# Mutating an antibody Fv against an H-NS-like protein

The target is DNA-binding protein H-NS-like C-terminal domain-containing protein.

Target sequence: MASKLPNIDNLSLPDLNELAARVQKAIAARKDEAKAEALNKLKALASAEGFSLDELMGKGPGGRRQRSDKGMKLKAKYVGPNGETYTGRGPTPKWLRTLERRGEKRDKFLVK

Starting Fv, with VH and VL each numbered sequentially: VH: EVQLVESGGGLVQPGGSLRLSCAASGFTFPVPTMNWVRQAPGKGLEWVANILTQTDVIYYVDSVRGRFTISRDNAKNSLYLQMNSLRAEDTAVYYCARHGPPGPGGGASFIEYWGQGTLVTVSS VL: DIQMTQSPSTLSASVGDRVTITCRASQSDIDNLAWYQQKPRKAPKLLIYKISNLQSGVPSRFSGSGSGTEFTLTISSLQPDDFATYYCQQQDDIPYTFGGGTKVEIK

This is the structural model for those sequences.
């Protein structure tokens, strides 16, 4: 069972080295997962602005852009207090559910 | 570059009014949420109000609801806080604050840009 | 309202120390938690957003972690520039409350 962080102040040098190796392995695994998630989020952000990620990274050079409406089909219908977005499709996001539980009507957050 | 400059603070008696201004520049589209955050001398930060710039939806902390009005003027690229019926406990440095861009997948944004603050003192 | 309780309120530390600051929420399911650094007479500066994401330009010695109701900001090796007051803030439900702050002072 993983408690909070273990106390390492009293560990021997060999134990510290073993702990470091195990931590590095766990970090690598989490980095692979985080990288995939981050890449997907970056692609979504680029699409929201009318770009592909490749365009922003210079893989599609020049000012030629894909027409913005192709990546904008899923434009946000609603915008929340912290800039959160929701297309109106799929499960209601937590930020909107929280507001609706307080008695807010979702039409209040419609982007016109 | 995003810049926020507050003005309008000063000394006022209890029951009085002040209007704070925040001149903003360097915005990128879409325009993120704007906030007022205050800090009483020697105390912590307190969120006061926000305005959702795409919908003009506004929220206030309970202690100021009915007395403070947040607004904005797009032509002047400015945010305002009208403060009426001021009380001693409203004494604070008032910060204008703007969120950064939306998070991945349309997630929440967080306050990334702050003005220098303007001091409001409510005292007899 | 969601109350955010920071501990300790004041912390004395030396350059090179590992510093851990705790923020505890009165409700579970906090996802949108941020950490700010503030130096005297200056505006706050965003360090960490959404619990564990390092803001651009913030040194890698800062990290955030936690889930549920308990969240931590860690400075792995305190530097002279890090003597400041630190605040957590939740953005899951209005009002978007800050913690009471933790002042990190030179020992």

All structures and binding effects here, however plausible, are computed predictions, not measurements.

## Trial 1

With VH Y59F, A108L and S109T, the binder's predicted hold on the target loosens. In the starting design, VH Tyr59 hydrogen-bonds to target Glu104 and rests against it and Phe109. VH Ala108 touches target Glu84, and VH Ser109 hydrogen-bonds to the backbone of target Asn82. The variant cannot be placed reliably, so its contacts are unknown and no single mutation takes the blame. The starting design remains the baseline.

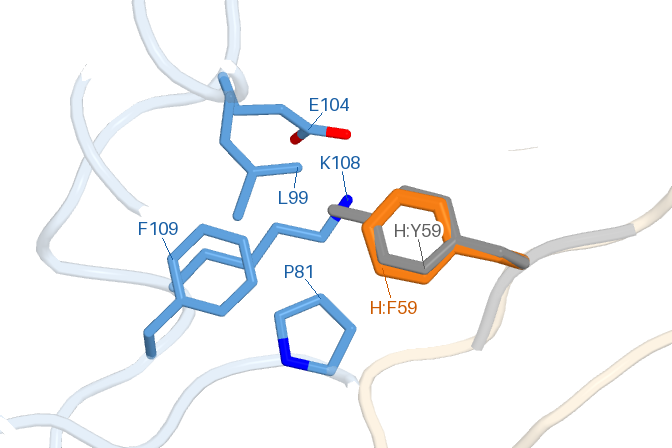
VH Y59F, with the old side chain in gray, the new one in orange, and target Pro81, Leu99, Glu104, Lys108 and Phe109 in blue. In every panel, a dashed line is a polar contact in that particular model; only those that persist from model to model count as bonds in the text.

## Trial 2

For VH L52I and P101S with VL D93Y, predicted binding is higher. VH Ile52 covers target Gly80, Pro81 and Phe109 as leucine does, and VH position 101 makes no lasting contact in either form. VL Tyr93 stays against target Thr98 but gives up the aspartate's salt bridge to target Arg102. The binder shifts, bringing VL Tyr96 against target Asn82. A better overall fit may outweigh the lost charge pair, though the mutations' shares cannot be separated. All three enter the baseline.

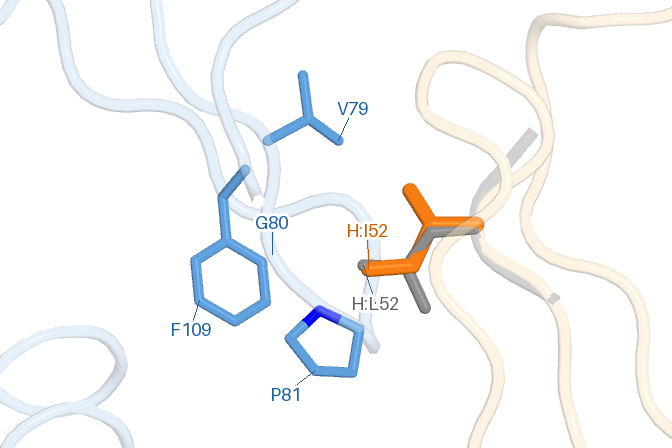
VH L52I beside target Val79, Gly80, Pro81 and Phe109.

## Trial 3

VL Q91H with I94E is predicted to impair binding severely. VL His91 keeps the glutamine's hydrogen bonds to target Asn82 but loses its close packing there. VL Glu94 trades the isoleucine's packing against target Arg102 for a backbone hydrogen bond, without forming a salt bridge. VL Asp92 also loses its salt bridge to target Lys94, while VH Asp56 gains one to target Lys112. The new polar contacts apparently cannot repay these losses, and the baseline stays.

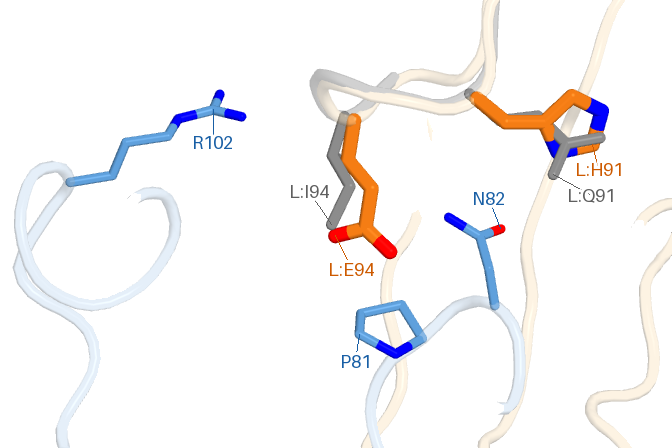
VL Q91H and I94E with target Pro81, Asn82 and Arg102.

## Trial 4

Computed affinity after VH T33M and Q54M stands far below that of the baseline. Beforehand, VH Thr33 hydrogen-bonds to the backbone of target Pro81, and VH Gln54 lies against target Val79. No dependable arrangement emerges for the variant. Methionine lacks threonine's hydroxyl and is longer, so it may both forfeit the bond and crowd the target loop. Neither mutation is kept.

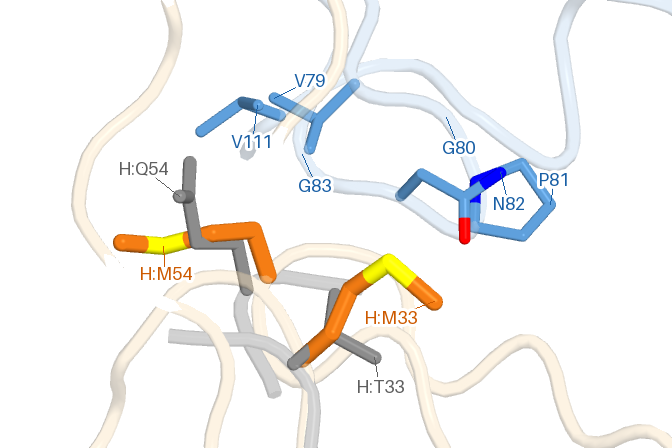
VH T33M and Q54M with target Val79 through Gly83 and Val111.

## Trial 5

Per the model, VH T33Y, I52F and S109Y with VL Y96S probably impair recognition greatly. All four original residues touch the target stretch from Gly80 to Asn82: VH Thr33 and Ser109 through hydrogen bonds, VH Ile52 and VL Tyr96 through packing. The variant's placement is uncertain. Adding three rings while removing another plausibly spoils the shape that receives this stretch. The baseline is unchanged.

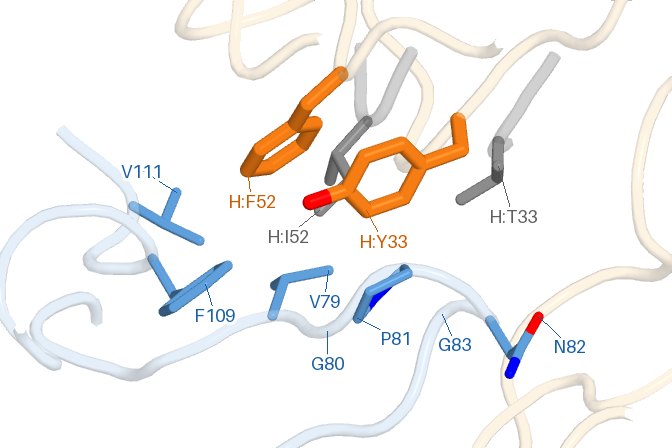
VH T33Y and I52F with target Val79 through Gly83, Phe109 and Val111.

## Trial 6

With VH G106I and G107S plus VL S56I and Q91Y, the modelled hold loosens sharply. In the baseline, VH Gly106 pairs backbone to backbone with target Thr85, and VH Gly107 grazes target Asn82 through Glu84. VL Gln91 hydrogen-bonds to target Asn82, while VL Ser56 has no stable contact. The variant yields no trustworthy complex. The glycines may permit a loop shape that larger residues resist, or the tyrosine may crowd target Asn82. All four mutations are dropped.

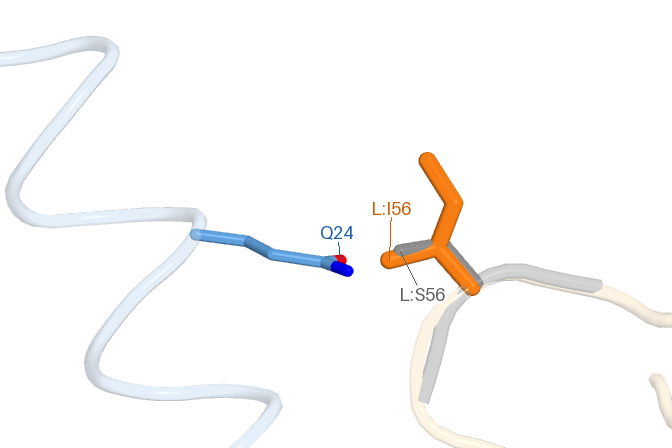
VL S56I with target Gln24.

## Trial 7

VL Q91N with Y96Q probably impairs binding, according to the prediction. The shorter VL Asn91 keeps its backbone hydrogen bond and packing with target Asn82 but loses the side-chain bond. VL Gln96 hydrogen-bonds to that asparagine, yet lacks the tyrosine's packing against target Pro81 and Asn82. The binder shifts, and VH Tyr59 and VL Ile94 now touch target Pro81. Glutamine's reach at VL 91, the ring at VL 96, or both seem to matter. The baseline stands.

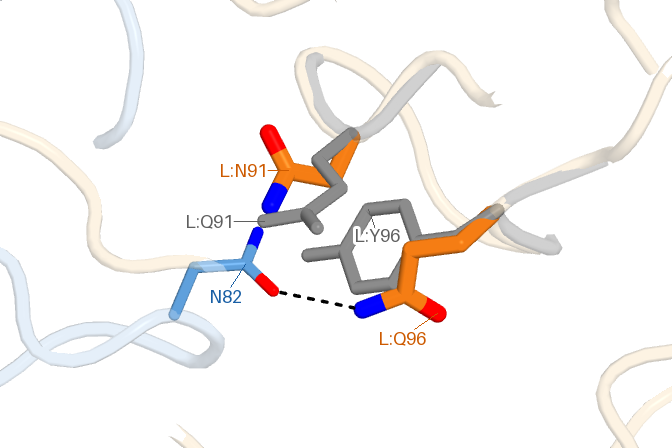
VL Q91N and Y96Q with target Asn82.

## Trial 8

Predicted affinity after VH I52L, G106K and S109D falls far below the baseline's. Leucine at VH 52 already fits the starting complex, so suspicion leans toward VH 106 and 109, where the original residues hydrogen-bond to the backbone of target Thr85 and Asn82, respectively. Charges may be hard to accommodate so near that backbone, but there is no reliable variant structure to confirm this. None of the mutations carries forward.

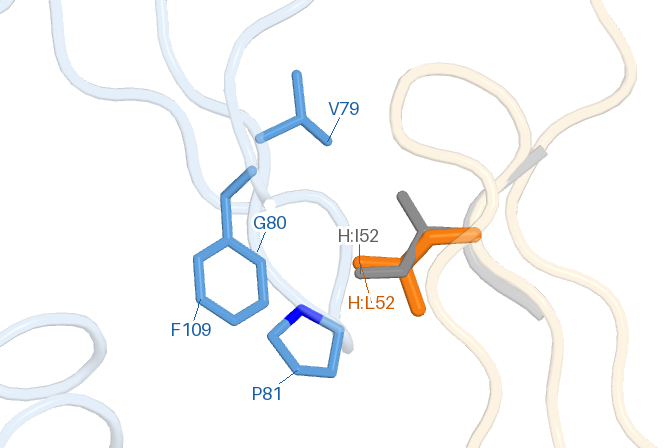
VH I52L with target Val79, Gly80, Pro81 and Phe109.

## Trial 9

Per the model, VH V57L with VL Y93N probably weakens recognition by a wide margin. VH Leu57 still meets target Lys108 and Phe109, but VH Ile52 and Tyr59 both lose touch with that phenylalanine. VL Asn93 only brushes target Thr98, where tyrosine sits snugly. The longer leucine may hold its neighbours off the target ring while the smaller asparagine leaves a gap. The baseline is retained.

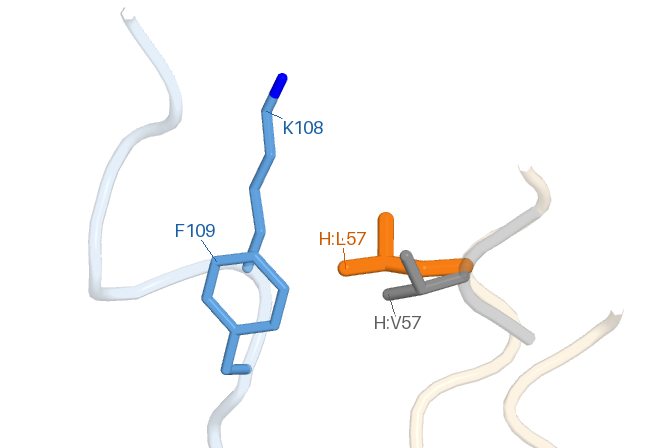
VH V57L with target Lys108 and Phe109.

## Trial 10

With VH T33S, I52L, P102I and P104G, the computed hold loosens. VH Ser33 preserves the hydrogen bond to target Pro81, and VH Leu52 keeps the isoleucine's partners. VH position 102 loses a faint touch on target Gly83, and VH 104 has no persistent contact either way. VH Pro32 gains contact with target Gly83 as VH Gln54 leaves target Val79. These changes do not clearly explain the result, although removing two prolines may make CDR-H3 floppier. The set is discarded.

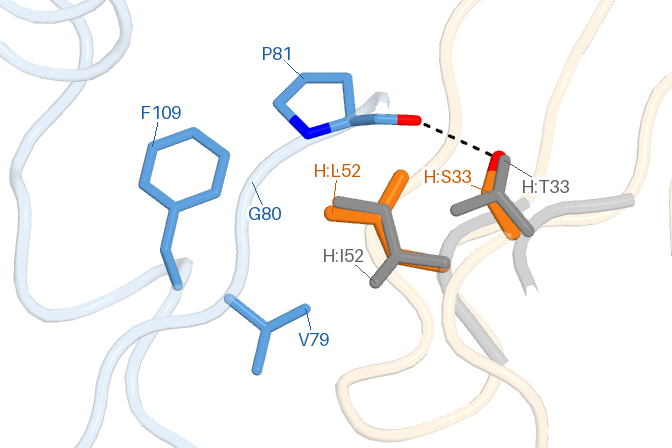
VH T33S and I52L with target Val79, Gly80, Pro81 and Phe109.

## Trial 11

For VH Y59F with VL Y96W, modelled binding is higher. VH Phe59 loses the hydrogen bond to target Glu104, stays against it and Phe109, and adds target Leu99. VL Trp96 rests on target Pro81, without the tyrosine's contact to Asn82. More hydrophobic rings plausibly suit these leucine and proline surfaces, though neither mutation is tested alone. The result also suggests that the lost hydroxyl does not by itself explain trial 1. Both mutations join the baseline.

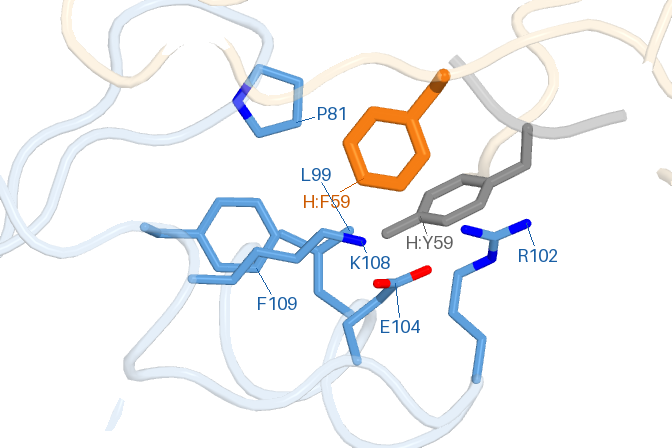
VH Y59F with target Pro81, Leu99, Arg102, Glu104, Lys108 and Phe109.

## Trial 12

VH F59E with VL Q91D and Y93E is expected to impair binding greatly. The mutations remove the VH Phe59 ring from target Leu99, Glu104 and Phe109, the VL Gln91 amide from target Asn82, and the VL Tyr93 ring from target Thr98. The new contacts cannot be established. Burying carboxylates is generally costly, and VH Glu59 may also repel target Glu104. The baseline stays.

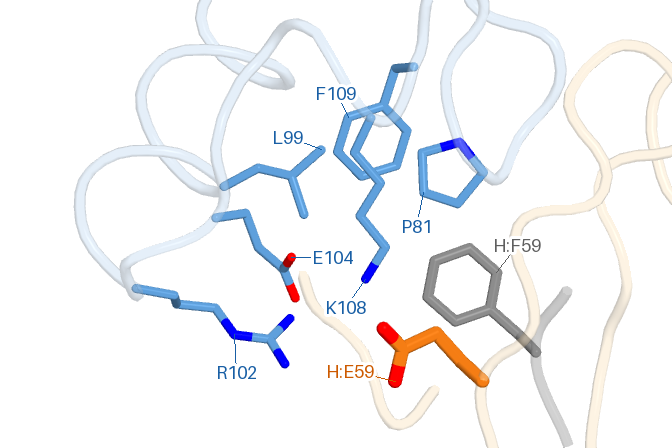
VH F59E with target Pro81, Leu99, Arg102, Glu104, Lys108 and Phe109.

## Trial 13

Predicted affinity after VH S109T and VL Y93H stands about level with the baseline's. VH Thr109 keeps serine's hydrogen bonds to the backbone of target Asn82, and VL His93 takes over the contact with target Thr98. The binder shifts, and VL Asp29 gains a salt bridge to target Lys94. Keeping a hydroxyl and a ring appears sufficient here, which points tentatively to VH A108L as the trouble in trial 1. Neither mutation is adopted.

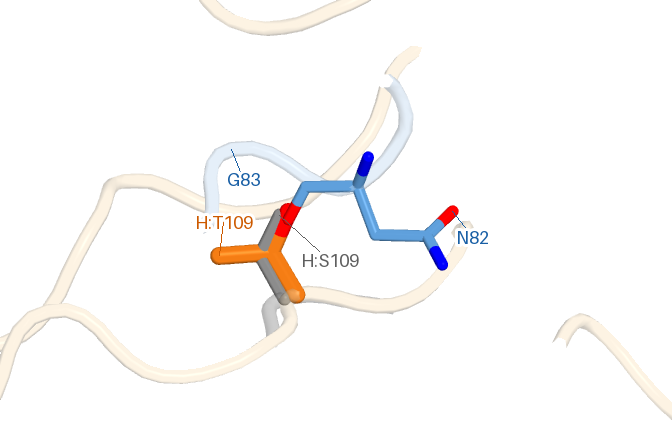
VH S109T with target Asn82 and Gly83.

## Trial 14

Per the model, VH F29Y, T33S, M34E and P104R probably enhance recognition. VH Ser33 keeps the hydrogen bond to the backbone of target Pro81 but loses threonine's packing there. The other three positions have no consistent target contact before or after. Nearby, VH Asn50 gains a hydrogen bond to the same backbone, VH Pro32 meets target Gly83, and VH Gln54 moves from target Val79 to Val111. The benefit may come indirectly from loop rearrangement. VH T33S also appears in the unfavorable trial 10 and cannot take the credit alone. All four mutations are kept.

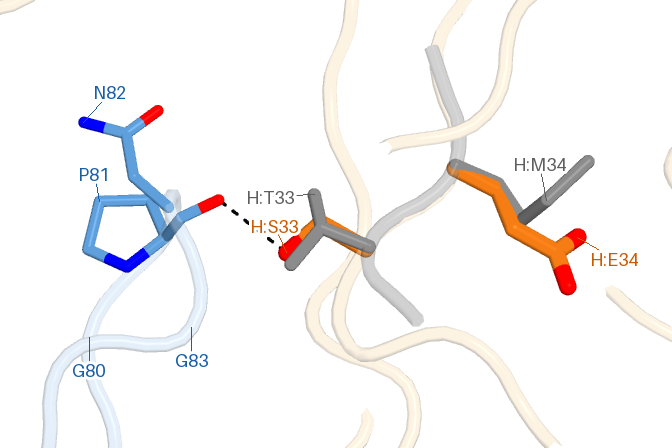
VH T33S and M34E with target Gly80 through Gly83.

## The final design

The best design carries VH F29Y, T33S, M34E, L52I, Y59F, P101S and P104R, with VL D93Y and Y96W. Its predicted binding is far better than the starting design's, and its interface is modelled with moderate confidence.

Final sequence: VH: EVQLVESGGGLVQPGGSLRLSCAASGFTYPVPSENWVRQAPGKGLEWVANIITQTDVIFYVDSVRGRFTISRDNAKNSLYLQMNSLRAEDTAVYYCARHGSPGRGGGASFIEYWGQGTLVTVSS VL: DIQMTQSPSTLSASVGDRVTITCRASQSDIDNLAWYQQKPRKAPKLLIYKISNLQSGVPSRFSGSGSGTEFTLTISSLQPDDFATYYCQQQDYIPWTFGGGTKVEIK

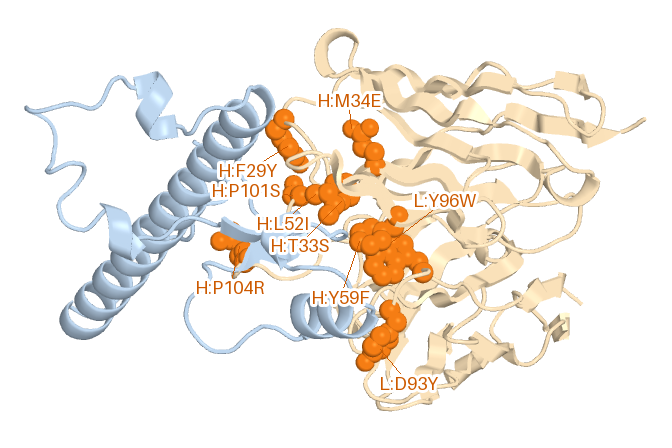
The whole final complex, with the target in pale blue, the binder in pale orange and the side chains that differ from the start as orange spheres.

## What this target wants

The predictions favor a close fit around target Pro81 and Asn82. That means small hydroxyl side chains at VH 33 and 109 to bond with the backbone, glutamine at VL 91 to reach the asparagine, and an aromatic ring at VL 96 against the proline. Alongside, VH Gly106 pairs with the backbone of target Thr85, and the small VH Ala108 meets target Glu84.

Around target Phe109, they favor a hydrophobic cluster of VH Ile52, Val57 and Phe59. Along the target helix, they favor a ring at VL 93 against Thr98, VL Ile94 against Arg102, and VL Asp29, Asp31 and Asp92 around Lys94, though these aspartates are never varied.

They disfavor sets that put bulk at VH 33, bulk or charge at VH 106 and 109, leucine at VH 57, or acids at VH 59 and VL 91, 93 and 94. Every set that replaces VL Gln91 also fares worse. Because the mutations always come in groups, each single-position preference remains an inference.